# Changing a minibinder against a Haladaptatus ferritin-like protein

The target is a ferritin-like domain-containing protein from Haladaptatus.

Target sequence: MNIETLYDLFVHELRGMYYVETRLVDELPALADNAMVDSLDDTTPTEFIESVSDAFAEHATETESQVDRLDDVFETLPFQPDTREREVAALDGLLREVEQFDHIILNDALRNPFYLDAAAKVEQLEIKGYENLLQLADALDLAGDATDPLEENLDEERDALSTLEDLSTGEQMESILGDLGDEDPIV

Starting binder: GLEEYLERVKIEAKAINKRLKAQLKEAVRSGASPEEIERIASQIRSLYDTWQAIHIAVKKALQ

Here is the predicted structure of the unmutated complex.
Amino acid sequence: MNIETLYDLFVHELRGMYYVETRLVDELPALADNAMVDSLDDTTPTEFIESVSDAFAEHATETESQVDRLDDVFETLPFQPDTREREVAALDGLLREVEQFDHIILNDALRNPFYLDAAAKVEQLEIKGYENLLQLADALDLAGDATDPLEENLDEERDALSTLEDLSTGEQMESILGDLGDEDPIV
Amino acid sequence: GLEEYLERVKIEAKAINKRLKAQLKEAVRSGASPEEIERIASQIRSLYDTWQAIHIAVKKALQ
């Protein structure tokens, strides 16, 4: 596909977001499973483990709906692309960093702090993507049947990021990081 | 039950993990080769992979 017009760019970015959300439909449940595993290295509170896992699992359900809403946006378009997905290297890179972390981590108490940070980065990529789509949609004067689903997805991503940030900066995380910071480094 | 099974596996896995971590700490302190340090680190990760697989499978069976 060649990009010449603003419409071409909008479709290019929409296909990218479709890839991101479709990829996350499977990745978020896997992350929820991983987040739920009890540590062999610490006494991380069960309440924290469950809260982190629940946040990922709940967002996975939202992400399924977000794919459906992106399908609705595609159905408003006067010219349909051949495929609705375009690979996004930025997302693939973030997910590869999580995979690499899983291969090198020796203190599994560090997993949920790392997963929360990685998930927040993914949410910020999605938020920026939806903000950009809405800016392009406004410039193209697209109707509410195209823009309303994008706004709803954006609102959900902002709420998801807020949840991750609350977990990342709350009392339970502060206690966990305090305990980890008191441990002697390997010498 | 499955809950009691998981707890027994966790107790044994924690004991092995503690022993492997002590071995790793001693290897680093004594200046062991990078290959020896990686061998011990690989055992720690393999133990976790086994624990993770068991934990996830049991939790799903309890759902």

All structures and binding outcomes here are predictions, untested by experiment.

Variant 1. The starting binder is our template, and the changes are R29→K and L47→H. R29 has no lasting contact with the target, while L47 rests against target L40. With these changes, the binder is predicted to bind about as strongly. H47 only grazes L40, and binder H55 gains a hydrogen bond to target D38. Close packing from position 47 seems dispensable, but the template stays.

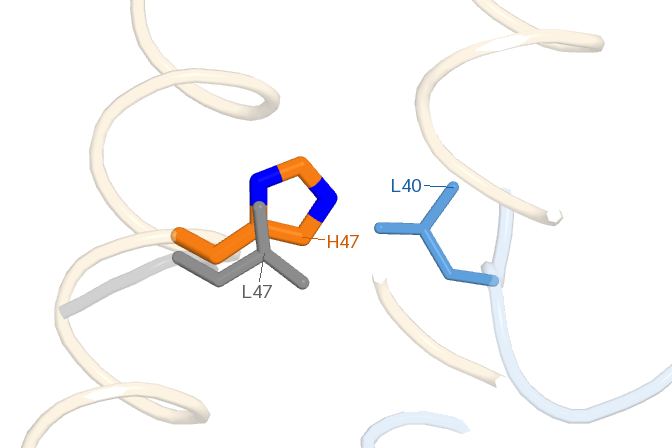
L47→H beside target L40, with the old side chain in gray, the new one in orange and the target in blue. Each close-up shows one of several predicted models, with close polar atoms joined by dashes; the text goes by what most predictions agree on, which may be fewer bonds.

Variant 2. Next come K21→Y, H55→M and K60→N. K21 forms a salt bridge with target D41 and a hydrogen bond to the backbone of target L106. H55 lies against target V37 and D38, and K60 pairs with target D33. Predicted binding after these changes is greatly reduced. No reliable bound arrangement emerges. Removing two salt bridges may contribute, but the three changes cannot be separated.

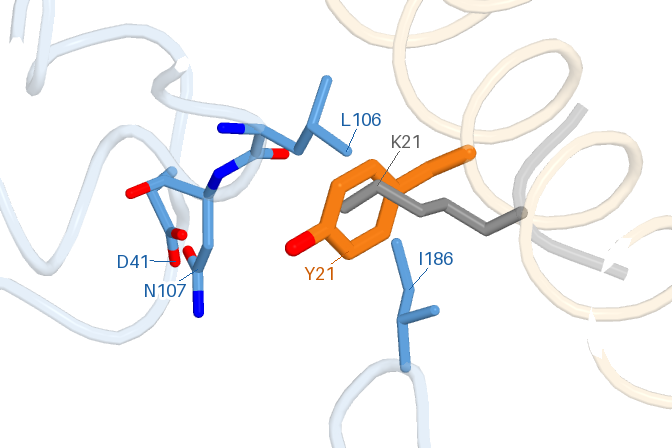
K21→Y with target D41, L106, N107 and I186.

Variant 3. The same positions, with the same original contacts, now take K21→H, H55→V and K60→R. The modelled interface is plausibly less stable. R60 keeps its salt bridge, but H21 loses the one to target D41, and V55 reaches target V37 without D38. Binder N17 also loses its hydrogen bonds to target L40 and D41. A weakened polar network around D41 is a likely cost, and the template stays.

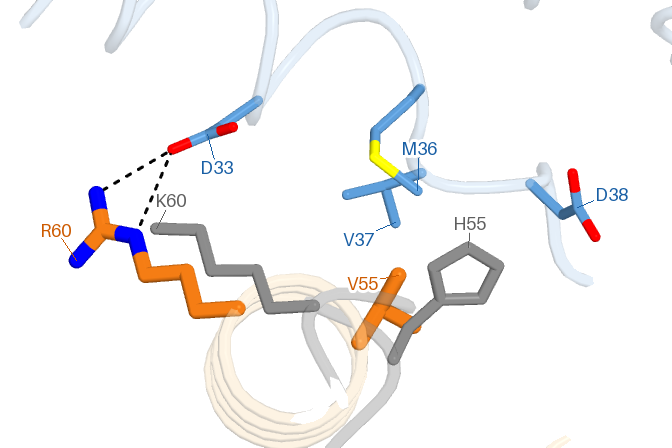
H55→V and K60→R with target D33, M36, V37 and D38.

Variant 4. This variant carries K10→H, Y48→Q and W51→M. K10 forms a salt bridge with target D38. Y48 touches target V37, D108 and R111, hydrogen bonding to the last. W51 covers target V37 and L40 and bonds to the backbone of D38. Once these changes are made, the predicted interaction is severely undermined. The binder finds no dependable placement, perhaps because two large rings that supply both packing and hydrogen bonds disappear together.

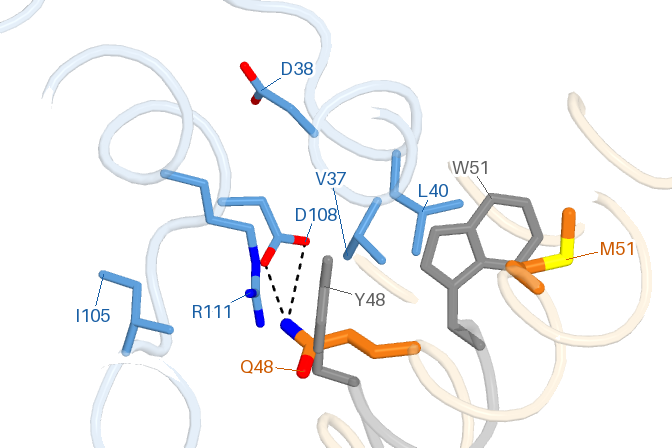
Y48→Q and W51→M with target V37, D38, L40, I105, D108 and R111.

Variant 5. Here the changes are Q52→Y and H55→Y. Both old residues touch target V37; Q52 also hydrogen bonds to target N34, and H55 touches target D38. With two tyrosines here, the binder is expected to bind far less strongly. Its position on the target becomes uncertain. Two bulky rings one helical turn apart may crowd the surface around V37.

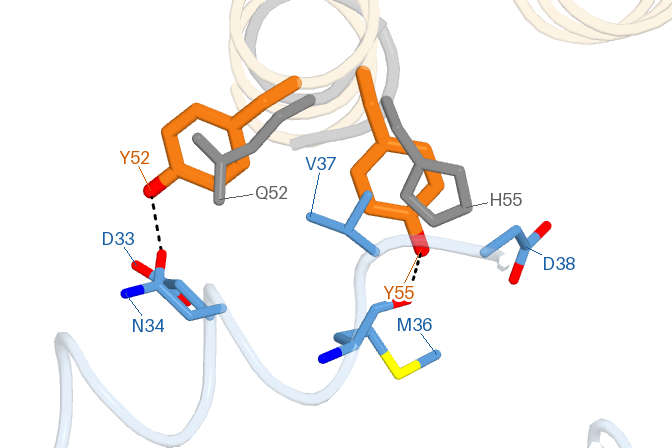
H55→Y and Q52→Y with target D33, N34, M36, V37 and D38.

Variant 6. R29→A replaces a residue with no stable target contact, and K60→N replaces the partner of target D33. Computed binding is essentially unchanged. N60 hardly reaches D33, while binder Y48 trades target V37 and R111 for L40, D41 and I105. The D33 salt bridge therefore looks optional, which points suspicion in variant 2 toward positions 21 and 55. The template is retained.

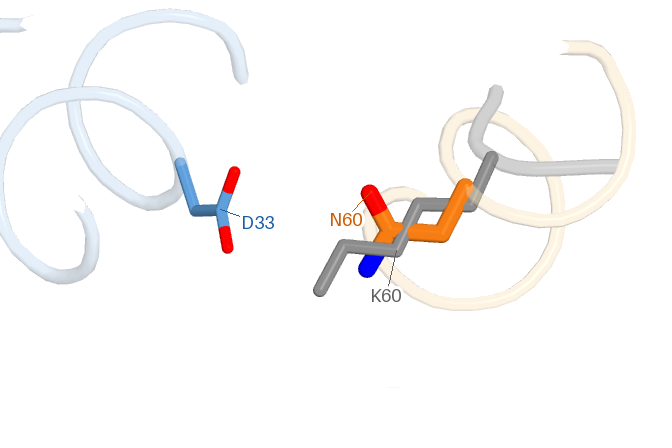
K60→N beside target D33.

Variant 7. The changes are K21→L, R29→E and H55→L. K21 links target D41 and L106, R29 has no regular partner, and H55 meets target V37 and D38. The predicted interface is much less stable, with no trustworthy bound structure. Position 29 has tolerated two replacements, so the leucines are likelier causes. Neither can hydrogen bond through its side chain, and L21 offers no charge to D41.

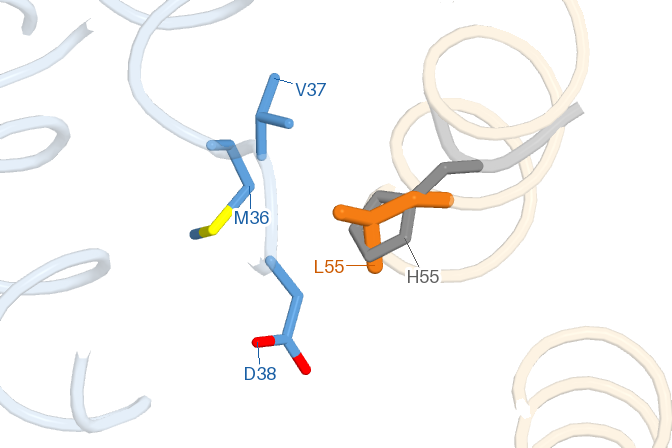
H55→L with target M36, V37 and D38.

Variant 8. Now we try K14→F, A41→L and I44→V. K14 lies against target L40, while A41 and I44 both touch target L106. With these in place, the modelled interaction is badly weakened. No convincing complex forms, so contacts cannot identify the cause. All three new side chains are hydrophobic, but their sizes may be a poor match for the space around the two target leucines.

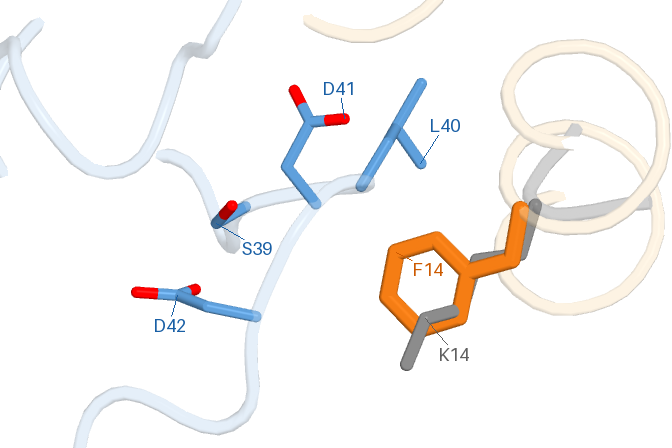
K14→F, laid onto the template's pose, with target S39, L40, D41 and D42.

Variant 9. This one combines L47→A, Y48→Q and I56→M. L47 touches target L40, Y48 spans target V37, D108 and R111, and I56 sits against target D33 and V37. So changed, the binder is predicted to bind much less strongly. Its docking is again unresolved. Y48→Q is shared with variant 4, making loss of that ring a reasonable suspect.

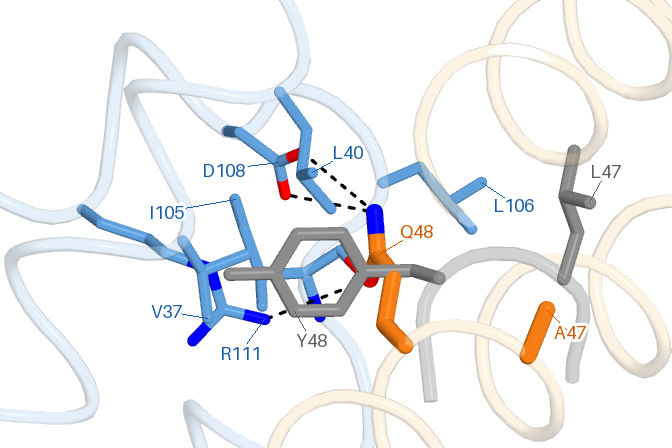
Y48→Q and L47→A with target V37, L40, I105, L106, D108 and R111.

Variant 10. The changes are A13→L, K21→E and R29→L. A13 touches target L40, K21 pairs with target D41, and R29 has no persistent contact. Predicted binding is reduced. L13 still meets L40, but E21 puts a negative charge beside D41, and binder N17 loses its bond to the L40 backbone. Repulsion is a likely contributor, consistent with every replacement of K21 appearing in a poorer variant. The template stays.

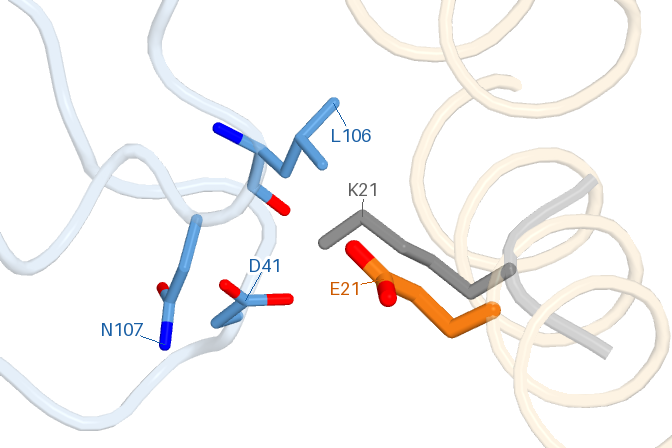
K21→E with target D41, L106 and N107.

Variant 11. Next are K10→Y, S46→A and Q52→R. K10 forms its salt bridge with target D38, S46 has no regular target contact, and Q52 meets target N34 and V37. The modelled interface is plausibly more stable. Y10 gives up the salt bridge but lies across target D38 and L40 and hydrogen bonds to the backbone of S39. R52 preserves the old contacts. The tyrosine's fit may explain the gain, though A46 could also stabilize the binder's helix. All three changes enter the template.

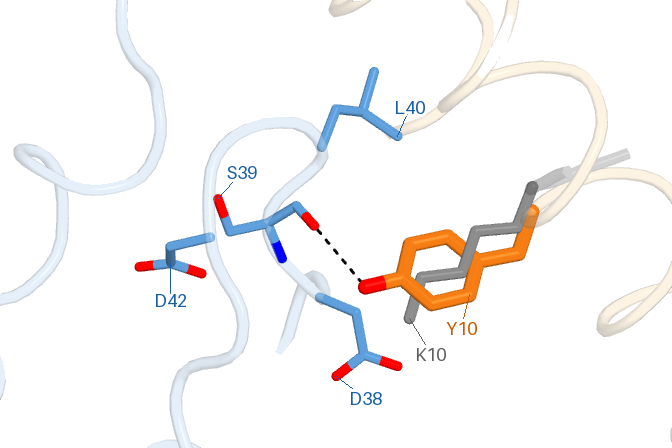
K10→Y with target D38, S39, L40 and D42.

Variant 12. The changes are K25→E and D49→A. K25 just brushes target D184, and D49 has no lasting target contact. Once they are made, the predicted interaction is greatly strengthened. E25 only skims target I186, and A49 has no steady partner, so their own contacts do not explain the result. Elsewhere, binder K21 and L24 gain packing against target I186 and V187, and binder Y48 shifts from target V37 and R111 toward L40. The benefit may be indirect, through better seating of the helices. This becomes the template.

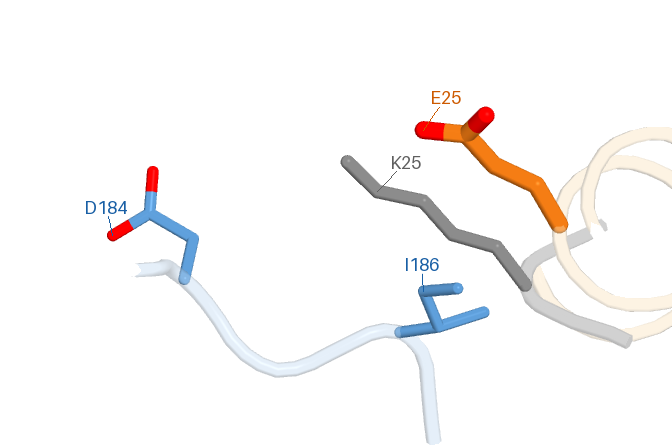
K25→E with target D184 and I186.

Variant 13. Three side chains grow with Y10→W, A41→I and I56→W. Y10 meets target D38, S39 and L40, A41 touches target L106, and I56 now contacts target D33, N34 and V37. The changed binder is expected to bind far less strongly. W10 keeps the S39 bond but loses L40, I41 still touches L106, and W56 retains only D33. The larger residues seem to fit less closely, and the template stands.

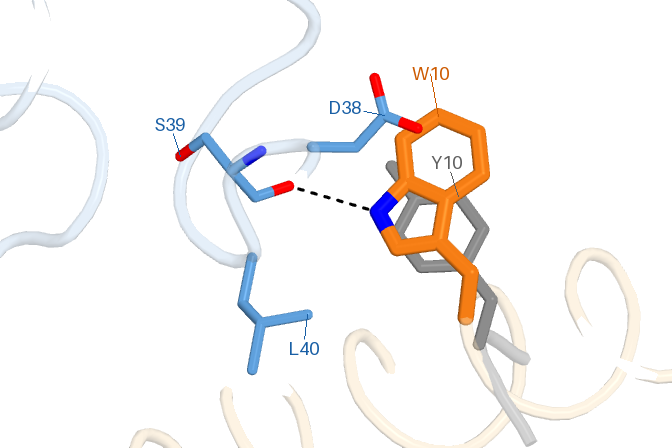
Y10→W with target D38, S39 and L40.

Variant 14. This variant pairs Y48→Q with K60→L. In the current template, Y48 nestles among target L40, D41 and I105 through D108, hydrogen bonding to D41 and the backbones of L106 and N107. K60 pairs with target D33. Computed binding is sharply reduced. Q48 keeps two hydrogen bonds but loses the packing, and L60 scarcely touches D33. Since that salt bridge was dispensable in variant 6, the missing ring is the likelier cause.

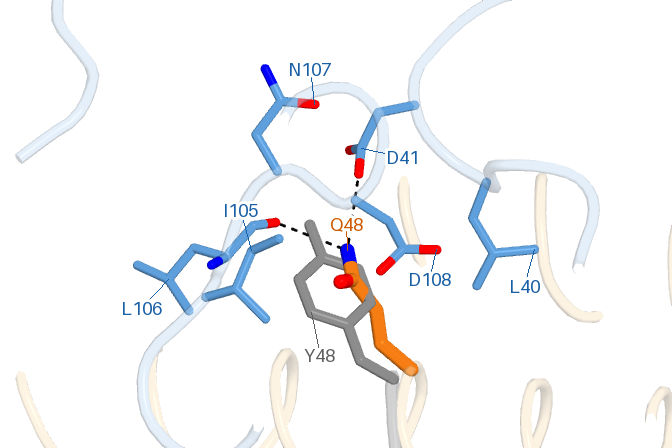
Y48→Q with target L40, D41, I105, L106, N107 and D108.

Variant 15. The changes are Y10→W, R52→Y and K60→R. Y10 lies along target D38 to L40, and K60 pairs with target D33. R52 now rests against target V37, D102 and R111, despite sharing R111's positive charge. The predicted interface is far less stable, and no credible placement is found. Y10→W and tyrosine at 52 have each appeared in a much poorer variant already, so either could be responsible.

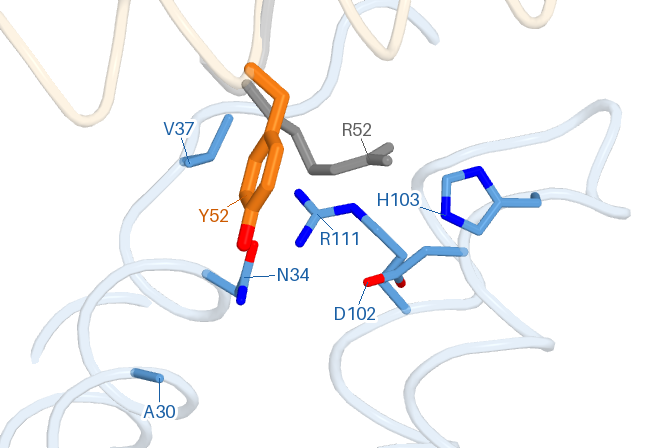
R52→Y, laid onto the template's pose, with target A30, N34, V37, D102, H103 and R111.

Variant 16. Here we have Y10→F and N17→Q. Y10 hydrogen bonds to the backbone of target S39, and N17 to target D41 and the backbone of L40. Both also touch L40. After these changes, the modelled interaction is severely undermined. The packing survives, as does the D41 bond, but both backbone bonds vanish. F10 lacks the hydroxyl, and Q17 is one carbon longer, suggesting that this loop needs precisely placed polar groups.

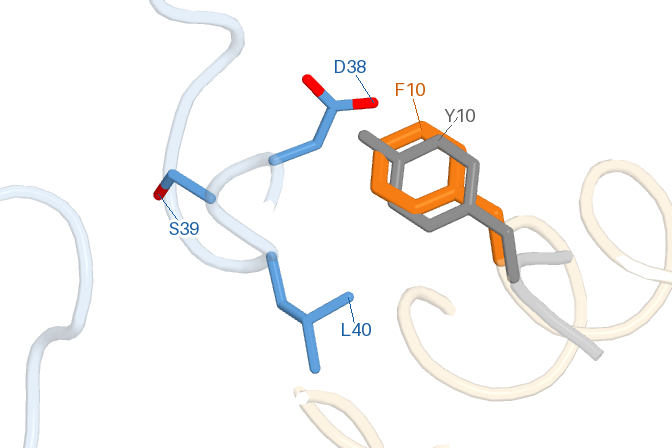
Y10→F with target D38, S39 and L40.

Variant 17. The changes are W51→Q and H55→F. W51 covers target V37 and L40 and bonds to the D38 backbone, while H55 now touches target M36 and V37. With this pair, the binder is predicted to bind less strongly. F55 keeps both contacts, but Q51 retains only L40. Losing the tryptophan's broad ring and hydrogen bond is the likelier cost. The template is unchanged.

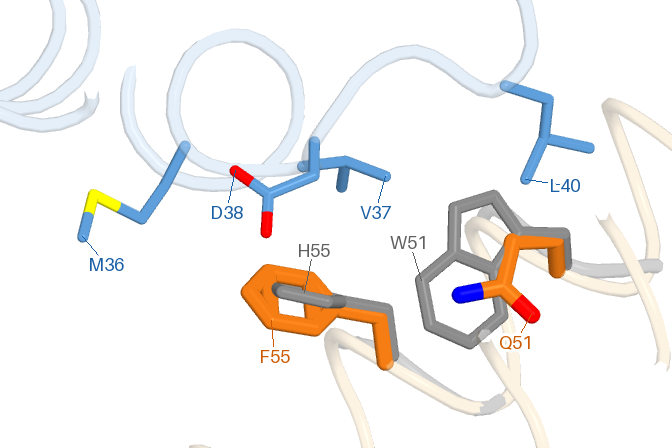
H55→F and W51→Q with target M36, V37, D38 and L40.

Variant 18. This variant carries K14→M, R45→N and K60→I. K14 touches target L40, R45 lies against target I104 and bonds to the H103 backbone, and K60 pairs with target D33. Predicted binding is reduced. M14 keeps L40, N45 keeps the hydrogen bond but loses I104, and I60 loses contact with the target. The shorter reach at 45 may matter, although no variant tests it alone.

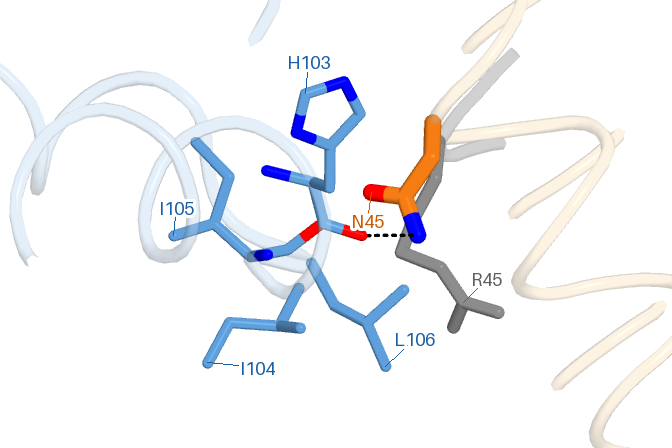
R45→N with target H103, I104, I105 and L106.

The best design is variant 12, carrying K10→Y, K25→E, S46→A, D49→A and Q52→R. It is predicted to bind far better than the starting binder, with a confidently modelled interface.

Final binder: GLEEYLERVYIEAKAINKRLKAQLEEAVRSGASPEEIERIASQIRALYATWRAIHIAVKKALQ

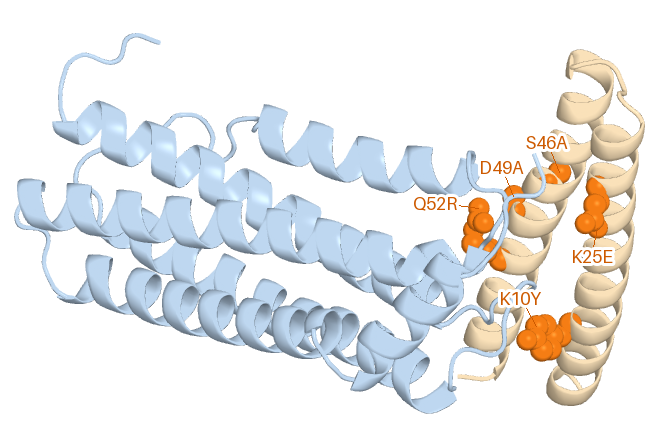
The final complex, with the target in pale blue, the binder in pale orange and the side chains that differ from the start as orange spheres.

The predictions favor a binder that grips two target loops, V37 to D41 and I104 to N107, with both packing and backbone hydrogen bonds. Binder Y48 bridges these loops and has the strongest case for its aromatic ring. Along the first loop, the favored residues are tyrosine with its hydroxyl at 10, a short amide at 17 and tryptophan at 51. Lysine at 21 complements target D41 while reaching the L106 backbone.

Around that core, the favored design keeps a small A41 and I44 against target L106, a long R45 against target I104, and R52, H55 and I56 around target V37. Binder L24, V28 and I37 give hydrophobic cover to target I186 and V187. E25 and A49 are worth keeping as a pair, while position 29 and the salt bridge from 60 appear more forgiving.

The predictions discourage a negative charge at 21, glutamine at 48, tyrosine at 52, added bulk at 41 or 56, and changes that sacrifice backbone hydrogen bonds to the first loop. Because every variant combines changes, each of these preferences remains an inference.